The binder covers a patch of β-strands and loops, edged by a helix, on a bacterial protein annotated as phosphoribosylglycinamide formyltransferase. The surface mixes aromatic and aliphatic side chains with positively charged ones.

Target sequence: MSKPKSVAHSRLIERLRQVCLAFPETFEKIAWKTPTFRVDQKKGKMFVLYSDPEAGRPALWCKGEEGAQEALVGVDPERFFRPPYLGVKGWIGIYLDRRVSWKEVRSLVEASYRLVAPARLAGQLDAPADLEVEE

Starting nanobody: QVQLVESGGGLVQPGGSLRLSCAASRSLADDFQAGWYRQAPGKERESVASHLIGGSTNYADSVKGRFTISRDNAKNTVYLQMNSLKPEDTAVYYCVTFHLLSGRDSWGQGTQVTVSS

Predicted starting complex, target first:
Amino acid sequence: MSKPKSVAHSRLIERLRQVCLAFPETFEKIAWKTPTFRVDQKKGKMFVLYSDPEAGRPALWCKGEEGAQEALVGVDPERFFRPPYLGVKGWIGIYLDRRVSWKEVRSLVEASYRLVAPARLAGQLDAPADLEVEE
Amino acid sequence: QVQLVESGGGLVQPGGSLRLSCAASRSLADDFQAGWYRQAPGKERESVASHLIGGSTNYADSVKGRFTISRDNAKNTVYLQMNSLKPEDTAVYYCVTFHLLSGRDSWGQGTQVTVSS
Repeated sequence: MSKPKSVAHSRLIERLRQVCLAFPETFEKIAWKTPTFRVDQKKGKMFVLYSDPEAGRPALWCKGEEGAQEALVGVDPERFFRPPYLGVKGWIGIYLDRRVSWKEVRSLVEASYRLVAPARLAGQLDAPADLEVEE
Repeated sequence: QVQLVESGGGLVQPGGSLRLSCAASRSLADDFQAGWYRQAPGKERESVASHLIGGSTNYADSVKGRFTISRDNAKNTVYLQMNSLKPEDTAVYYCVTFHLLSGRDSWGQGTQVTVSS
């Protein structure tokens, strides 16, 4: 008798969706129960993957700036890892099943978005914050 | 961009076994997910088995314990071992790959599996 994933895991993916889908022109695509977050409907390049394997630990994978993977894994290998196959391309794995700073997650997701998105869309993140807050 | 050729389908009695093969025109080792879908007459396509990036596998509940997906990177080939076959496994089986970074998928032409009581 199988049970669904825990409520905690459901909350992880929901929170990740809130973070990822807040960036301009993003969308989710699920392939074989693997959520991926992509930018630009025409090109659909991935900037985040959510990994929650049946017998593994929930994690996100995102693209890192030059040197970021080595720095984060070197400092905190309990939370950061080199994901399979994409690790050689500079992607960073972040485990989500322990205490995690969602401020840090949001920052890393933004950096990944900036690396992947067309310059026009990435540039929208540089607008003054008071333009997005009612003045 | 990836061409996929399935083989190994055919007619088999209930309880029998078949092994499907899917040969890819290029390497699938790195950032491709691969798997099998099937479509029975009058039904929608359904995912049967997948081999995900990172090495994990998923199976439909209806085939767990009977079907096994595997992969031979040296031959760029994905396999579906189907044991204890039942009439409800009768379908066209499609090999499918999904390129994670681009989000594009590729489908084979399909191979017929018929389990005749």

Residues are numbered sequentially along each chain, not by an antibody scheme. Every structure and outcome here reflects how a prediction model sees the interface, and none is a lab measurement.

At the start, the binder's Gln33, Tyr37, Ser47, Ser50, Leu52, Val96 and Phe98 surround target Trp32. Ile53 in CDR2 meets target Trp61 and Tyr85, while the CDR3 backbone hydrogen-bonds to target Lys29, Arg38 and Met46. Each candidate is built from and compared with the best design so far, the parent sequence.

The first candidate carries D31F in CDR1, where the aspartate only grazes target Lys89. It comes out behind in the prediction. The phenylalanine finds no steady partner, and although binder Ile53 gains contacts with target Thr34 and Leu49, binder Ser47 loses its hydrogen bond to target Trp32. Trading a negative charge near a lysine for an unused ring is probably a poor exchange.

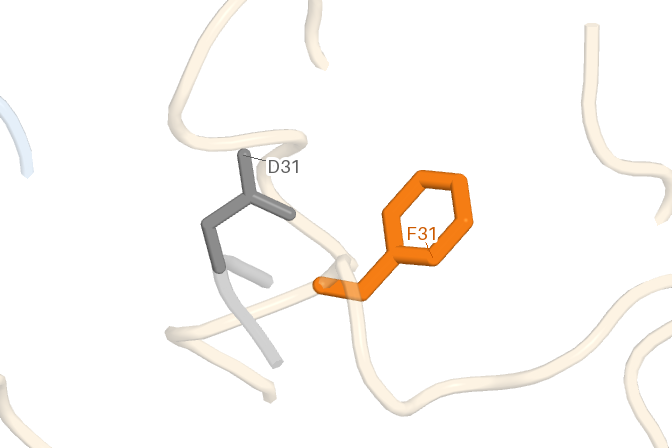
D31F with the old binder laid onto the new pose, the old side chain gray and the new one orange; target residues, blue in close-ups, are too distant to appear here. The close-ups each come from a single predicted structure, whose polar contacts are dashed; the description keeps to bonds found in a majority of the models.

Q33F replaces a CDR1 glutamine that rests against target Trp32. This candidate is inferior by the score. The nanobody docks differently, with its Phe33 against target Ala71 and Val75, which suggests that the original arrangement does not readily accommodate the ring.

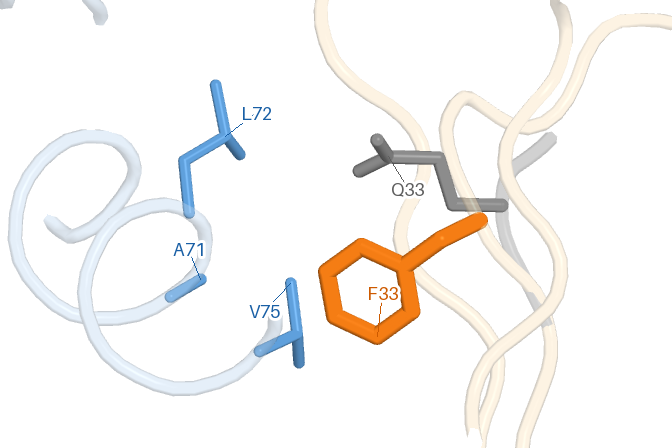
Q33F with target Ala71, Leu72 and Val75, the old binder laid onto the new pose.

H99K and L101V come together in CDR3. His99 only brushes target Arg38, while Leu101 makes a backbone-to-backbone hydrogen bond with target Met46 and contacts target Leu86, Lys89 and Trp91. Predicted affinity is higher, and both replacements enter the parent sequence.

Val101 keeps the backbone bond but, of those three side chains, reaches only Leu86. Lys99 sits near target Lys89, a like-charge pairing that would normally be unfavorable. The gains appear elsewhere: binder Asp30 forms a salt bridge with target Lys89, binder Asp31 meets target Leu86, and framework Asn73 hydrogen-bonds to target Tyr85. The loops may have settled differently, but this candidate alone cannot say which replacement is responsible.

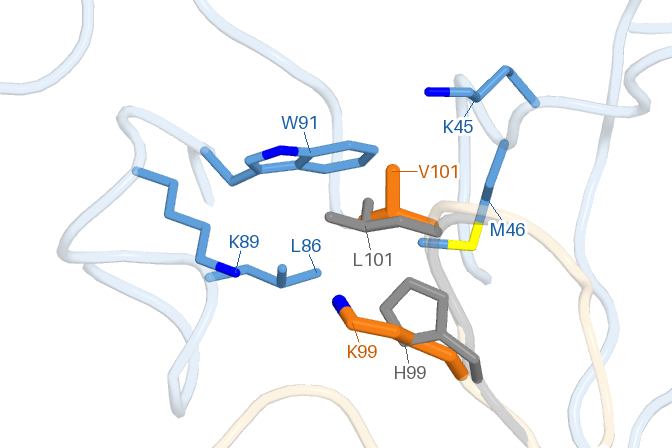
H99K and L101V with target Lys45, Met46, Leu86, Lys89 and Trp91.

The next candidate pairs G54F, at a CDR2 glycine just within reach of target Pro84, with V101P, at the valine that bonds to target Met46 and touches Leu86. It falls far behind in the prediction, with no reliable binding mode. Proline lacks an amide hydrogen and restricts the backbone, so it could disrupt the pairing with Met46, though the bulky Phe54 may also contribute.

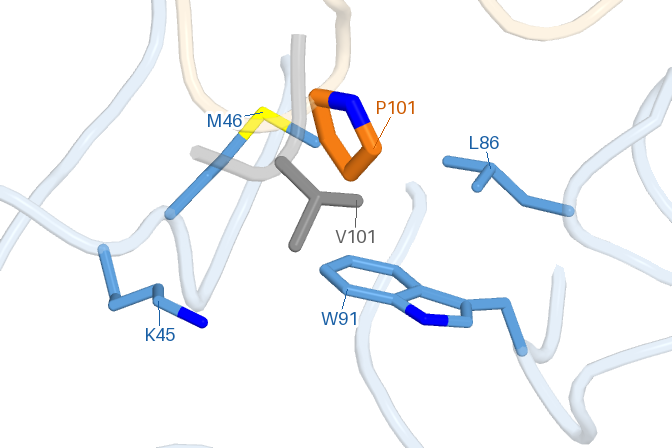
V101P laid onto the parent's pose, with target Lys45, Met46, Leu86 and Trp91.

G35L enlarges a CDR1 glycine at the edge of target Trp32, and K99V removes the binder lysine near target Lys89. Together they are expected to reduce affinity sharply. The model cannot place the nanobody with confidence. Leucine may crowd the tryptophan, valine may reshape CDR3, or both.

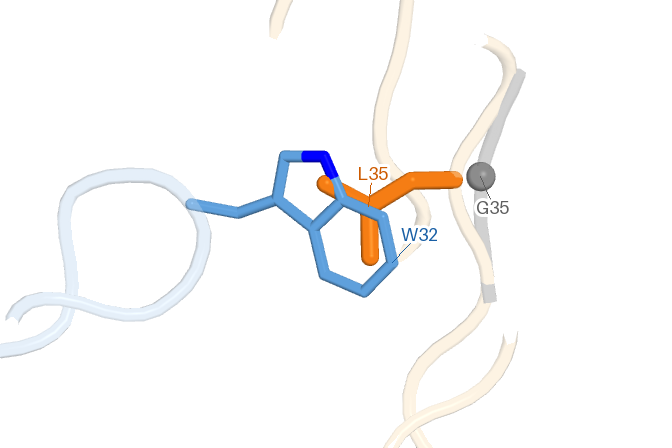
G35L laid onto the parent's pose, beside target Trp32.

D31T and F98L alter two loops at once. In this parent, binder Asp31 touches target Leu86 and forms a salt bridge with Lys89, while binder Phe98 lies against target Lys29, Ala31, Trp32 and Arg38. Predicted affinity is much lower, and the docking becomes uncertain. Losing either the charge or the broad aromatic face could explain it.

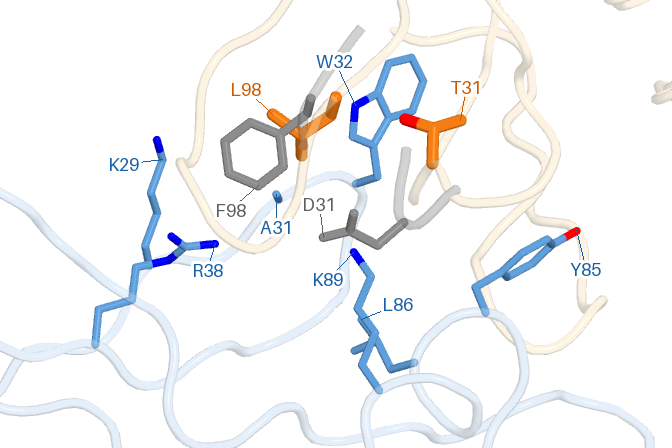
D31T and F98L with target Lys29, Ala31, Trp32, Arg38, Tyr85, Leu86 and Lys89.

V101L puts leucine back where valine holds the backbone of target Met46 and touches Leu86. The candidate comes out ahead in the prediction and becomes the parent sequence. Leu101 keeps both contacts and adds target Trp91, so its extra length apparently fills this hydrophobic patch better. H99K is now the only difference from the start, which credits the earlier gain to the lysine, although its own contacts do not explain why.

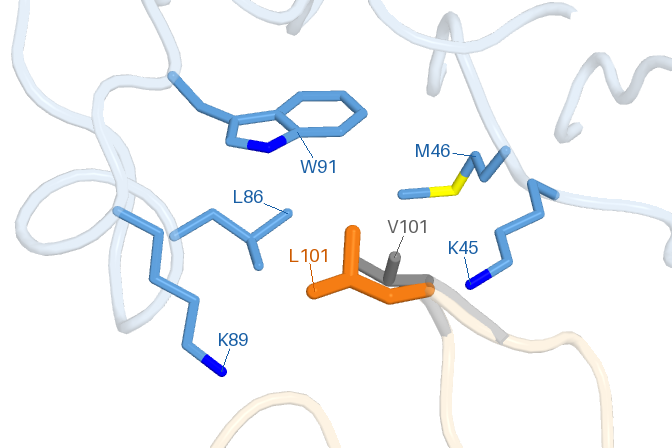
V101L with target Lys45, Met46, Leu86, Lys89 and Trp91.

Q33S shortens a glutamine that now hydrogen-bonds to target Thr34 and the backbone of target Ala31 while leaning on Trp32. By the score it is far inferior, and no dependable complex emerges. Serine is polar too, but probably too short to span these partners. Taken with Q33F, this suggests that the position needs both reach and hydrogen bonding.

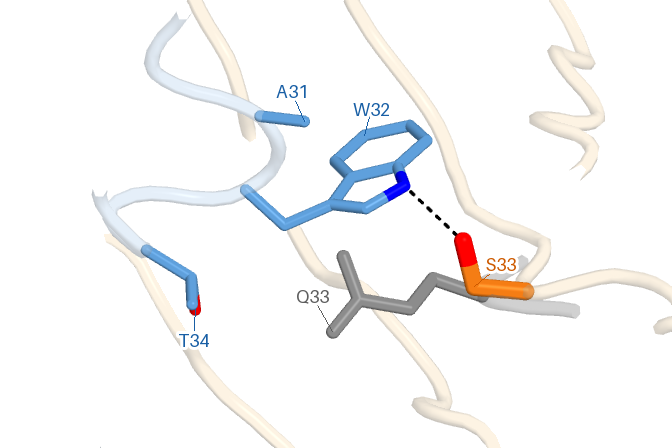
Q33S with target Ala31, Trp32 and Thr34.

I53N changes the isoleucine lying against target Trp61 and Tyr85, and G103P changes the CDR3 glycine whose backbone bonds to target Lys29. Predicted affinity drops steeply, leaving the binder's position unresolved. Asparagine is likely a poorer partner for the aromatic rings, and proline may bend the loop away from Lys29, but the effects cannot be separated.

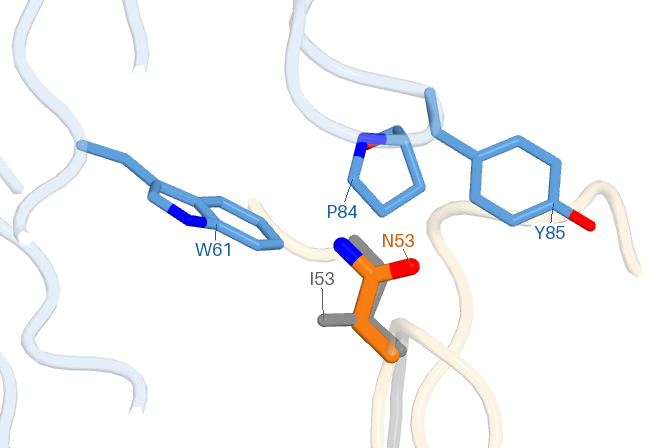
I53N laid onto the parent's pose, with target Trp61, Pro84 and Tyr85.

Another candidate combines T97I, at a CDR3 threonine with no lasting target contact, and G103R, at the same glycine bonded to target Lys29. It comes out far behind in the prediction and has no convincing pose. Arginine would bring bulk and positive charge to an already basic area, although a change in loop support from Ile97 is also possible.

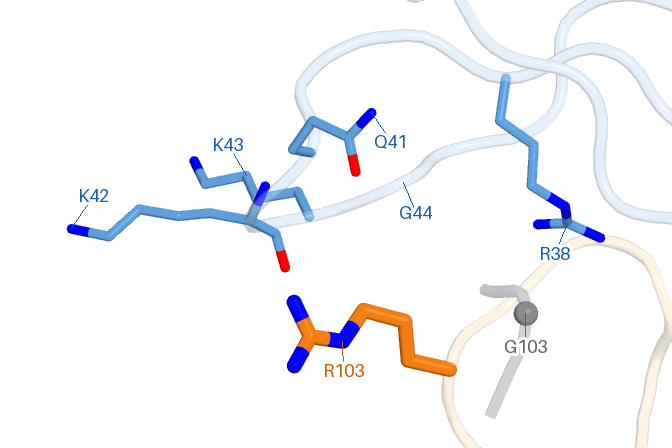
G103R laid onto the parent's pose, with target Arg38, Gln41, Lys42, Lys43 and Gly44.

G35I and L101F replace the glycine skirting target Trp32 and the leucine that engages target Met46, Leu86 and Trp91. The pair is expected to reduce affinity greatly, and the model settles on no trustworthy arrangement. Both replacements add volume, so either site could be overfilled.

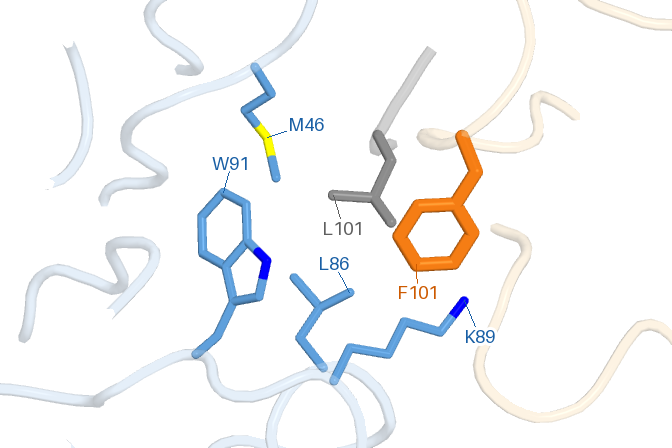
L101F laid onto the parent's pose, with target Met46, Leu86, Lys89 and Trp91.

D30N neutralizes the CDR1 aspartate paired with target Lys89, while V96Y enlarges a CDR3 valine touching target Trp32. The result is far inferior by the score, with no well-defined docking. Asparagine cannot form the salt bridge, and tyrosine may take up room the tryptophan needs; either might suffice.

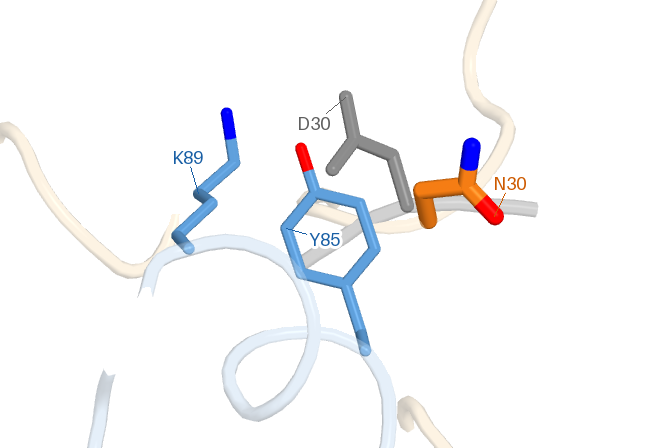
D30N with target Tyr85 and Lys89.

G35M changes only the glycine that lightly contacts target Trp32. Predicted affinity is much lower, and the complex is again uncertain. Here the loss belongs to position 35 alone. Along with the leucine and isoleucine candidates, it suggests that glycine serves by leaving space for the tryptophan.

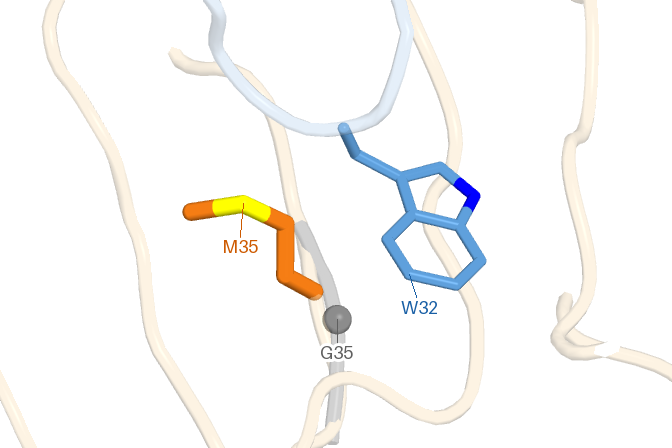
G35M beside target Trp32.

D30L, also on its own, replaces the aspartate that forms a salt bridge with target Lys89. This candidate lands far behind in the prediction. Leu30 has no steady target partner. Binder Leu52 gains contact with target Trp32, but the binder's Asp31 leaves target Leu86, its Gln33 loses the bond to target Ala31, and its Ser47 loses the bond to Trp32. The salt bridge may therefore help position CDR1 and its neighbors.

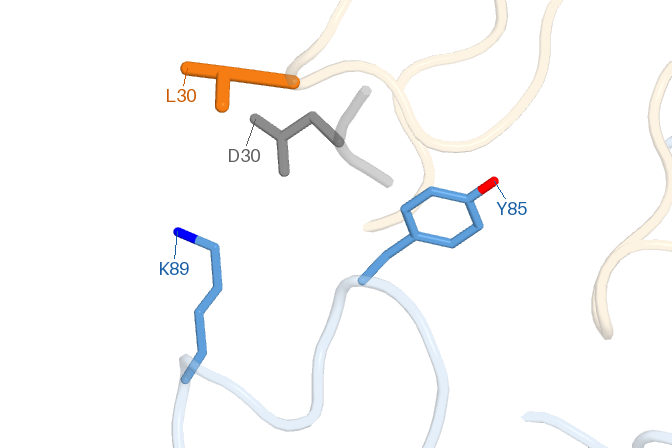
D30L with target Tyr85 and Lys89.

T97I is next paired with L100T. Thr97 has no stable contact with the target, whereas Leu100 sits against target Met46 and Leu49 and bonds through its backbone to target Arg38. A large reduction in affinity is expected, and no pose is credible. The smaller, more polar Thr100 probably covers that hydrophobic patch poorly, but T97I is never tested alone and may share the blame.

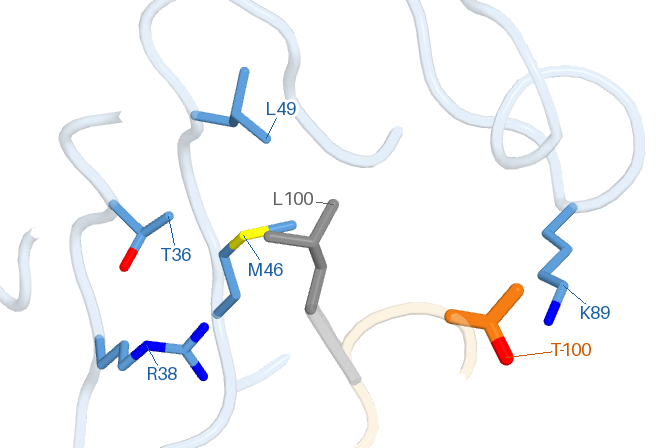
L100T laid onto the parent's pose, with target Thr36, Arg38, Met46, Leu49 and Lys89.

The best design overall is the starting nanobody with H99K alone. It is far superior to the start by the score, and its interface is predicted with confidence.

Final sequence: QVQLVESGGGLVQPGGSLRLSCAASRSLADDFQAGWYRQAPGKERESVASHLIGGSTNYADSVKGRFTISRDNAKNTVYLQMNSLKPEDTAVYYCVTFKLLSGRDSWGQGTQVTVSS

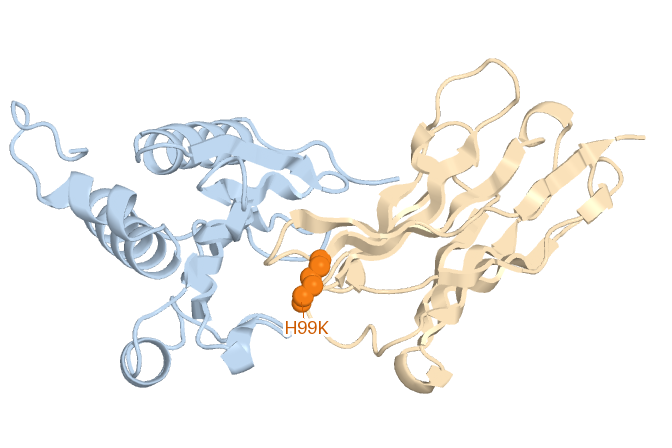
The whole final complex, with the target pale blue, the binder pale orange and the H99K side chain as orange spheres.

For this target, the predictions favor a binder that cradles Trp32, using Tyr37, Val96 and Phe98 for nonpolar contact, Gln33, Ser47 and Asn58 for hydrogen bonds on and around it, and Gly35 apparently for space. They favor aliphatic side chains on the nearby hydrophobic patches: Ile53 against target Trp61 and Tyr85, Leu100 against target Met46 and Leu49, and leucine rather than valine at 101 against target Leu86 and Trp91. The evidence for binder positions 53, 96, 98, 100 and 103 rests on contacts and paired replacements, and that for 37, 47 and 58 on contacts only.

The preferred binder also offers Asp30 and Asp31 to target Lys89 and carries lysine at 99, whose benefit seems indirect. The predictions argue against adding bulk around target Trp32, replacing Gln33 with a ring or a short side chain, removing the CDR1 negative charges, or putting proline or arginine where the CDR3 backbone bonds to the target.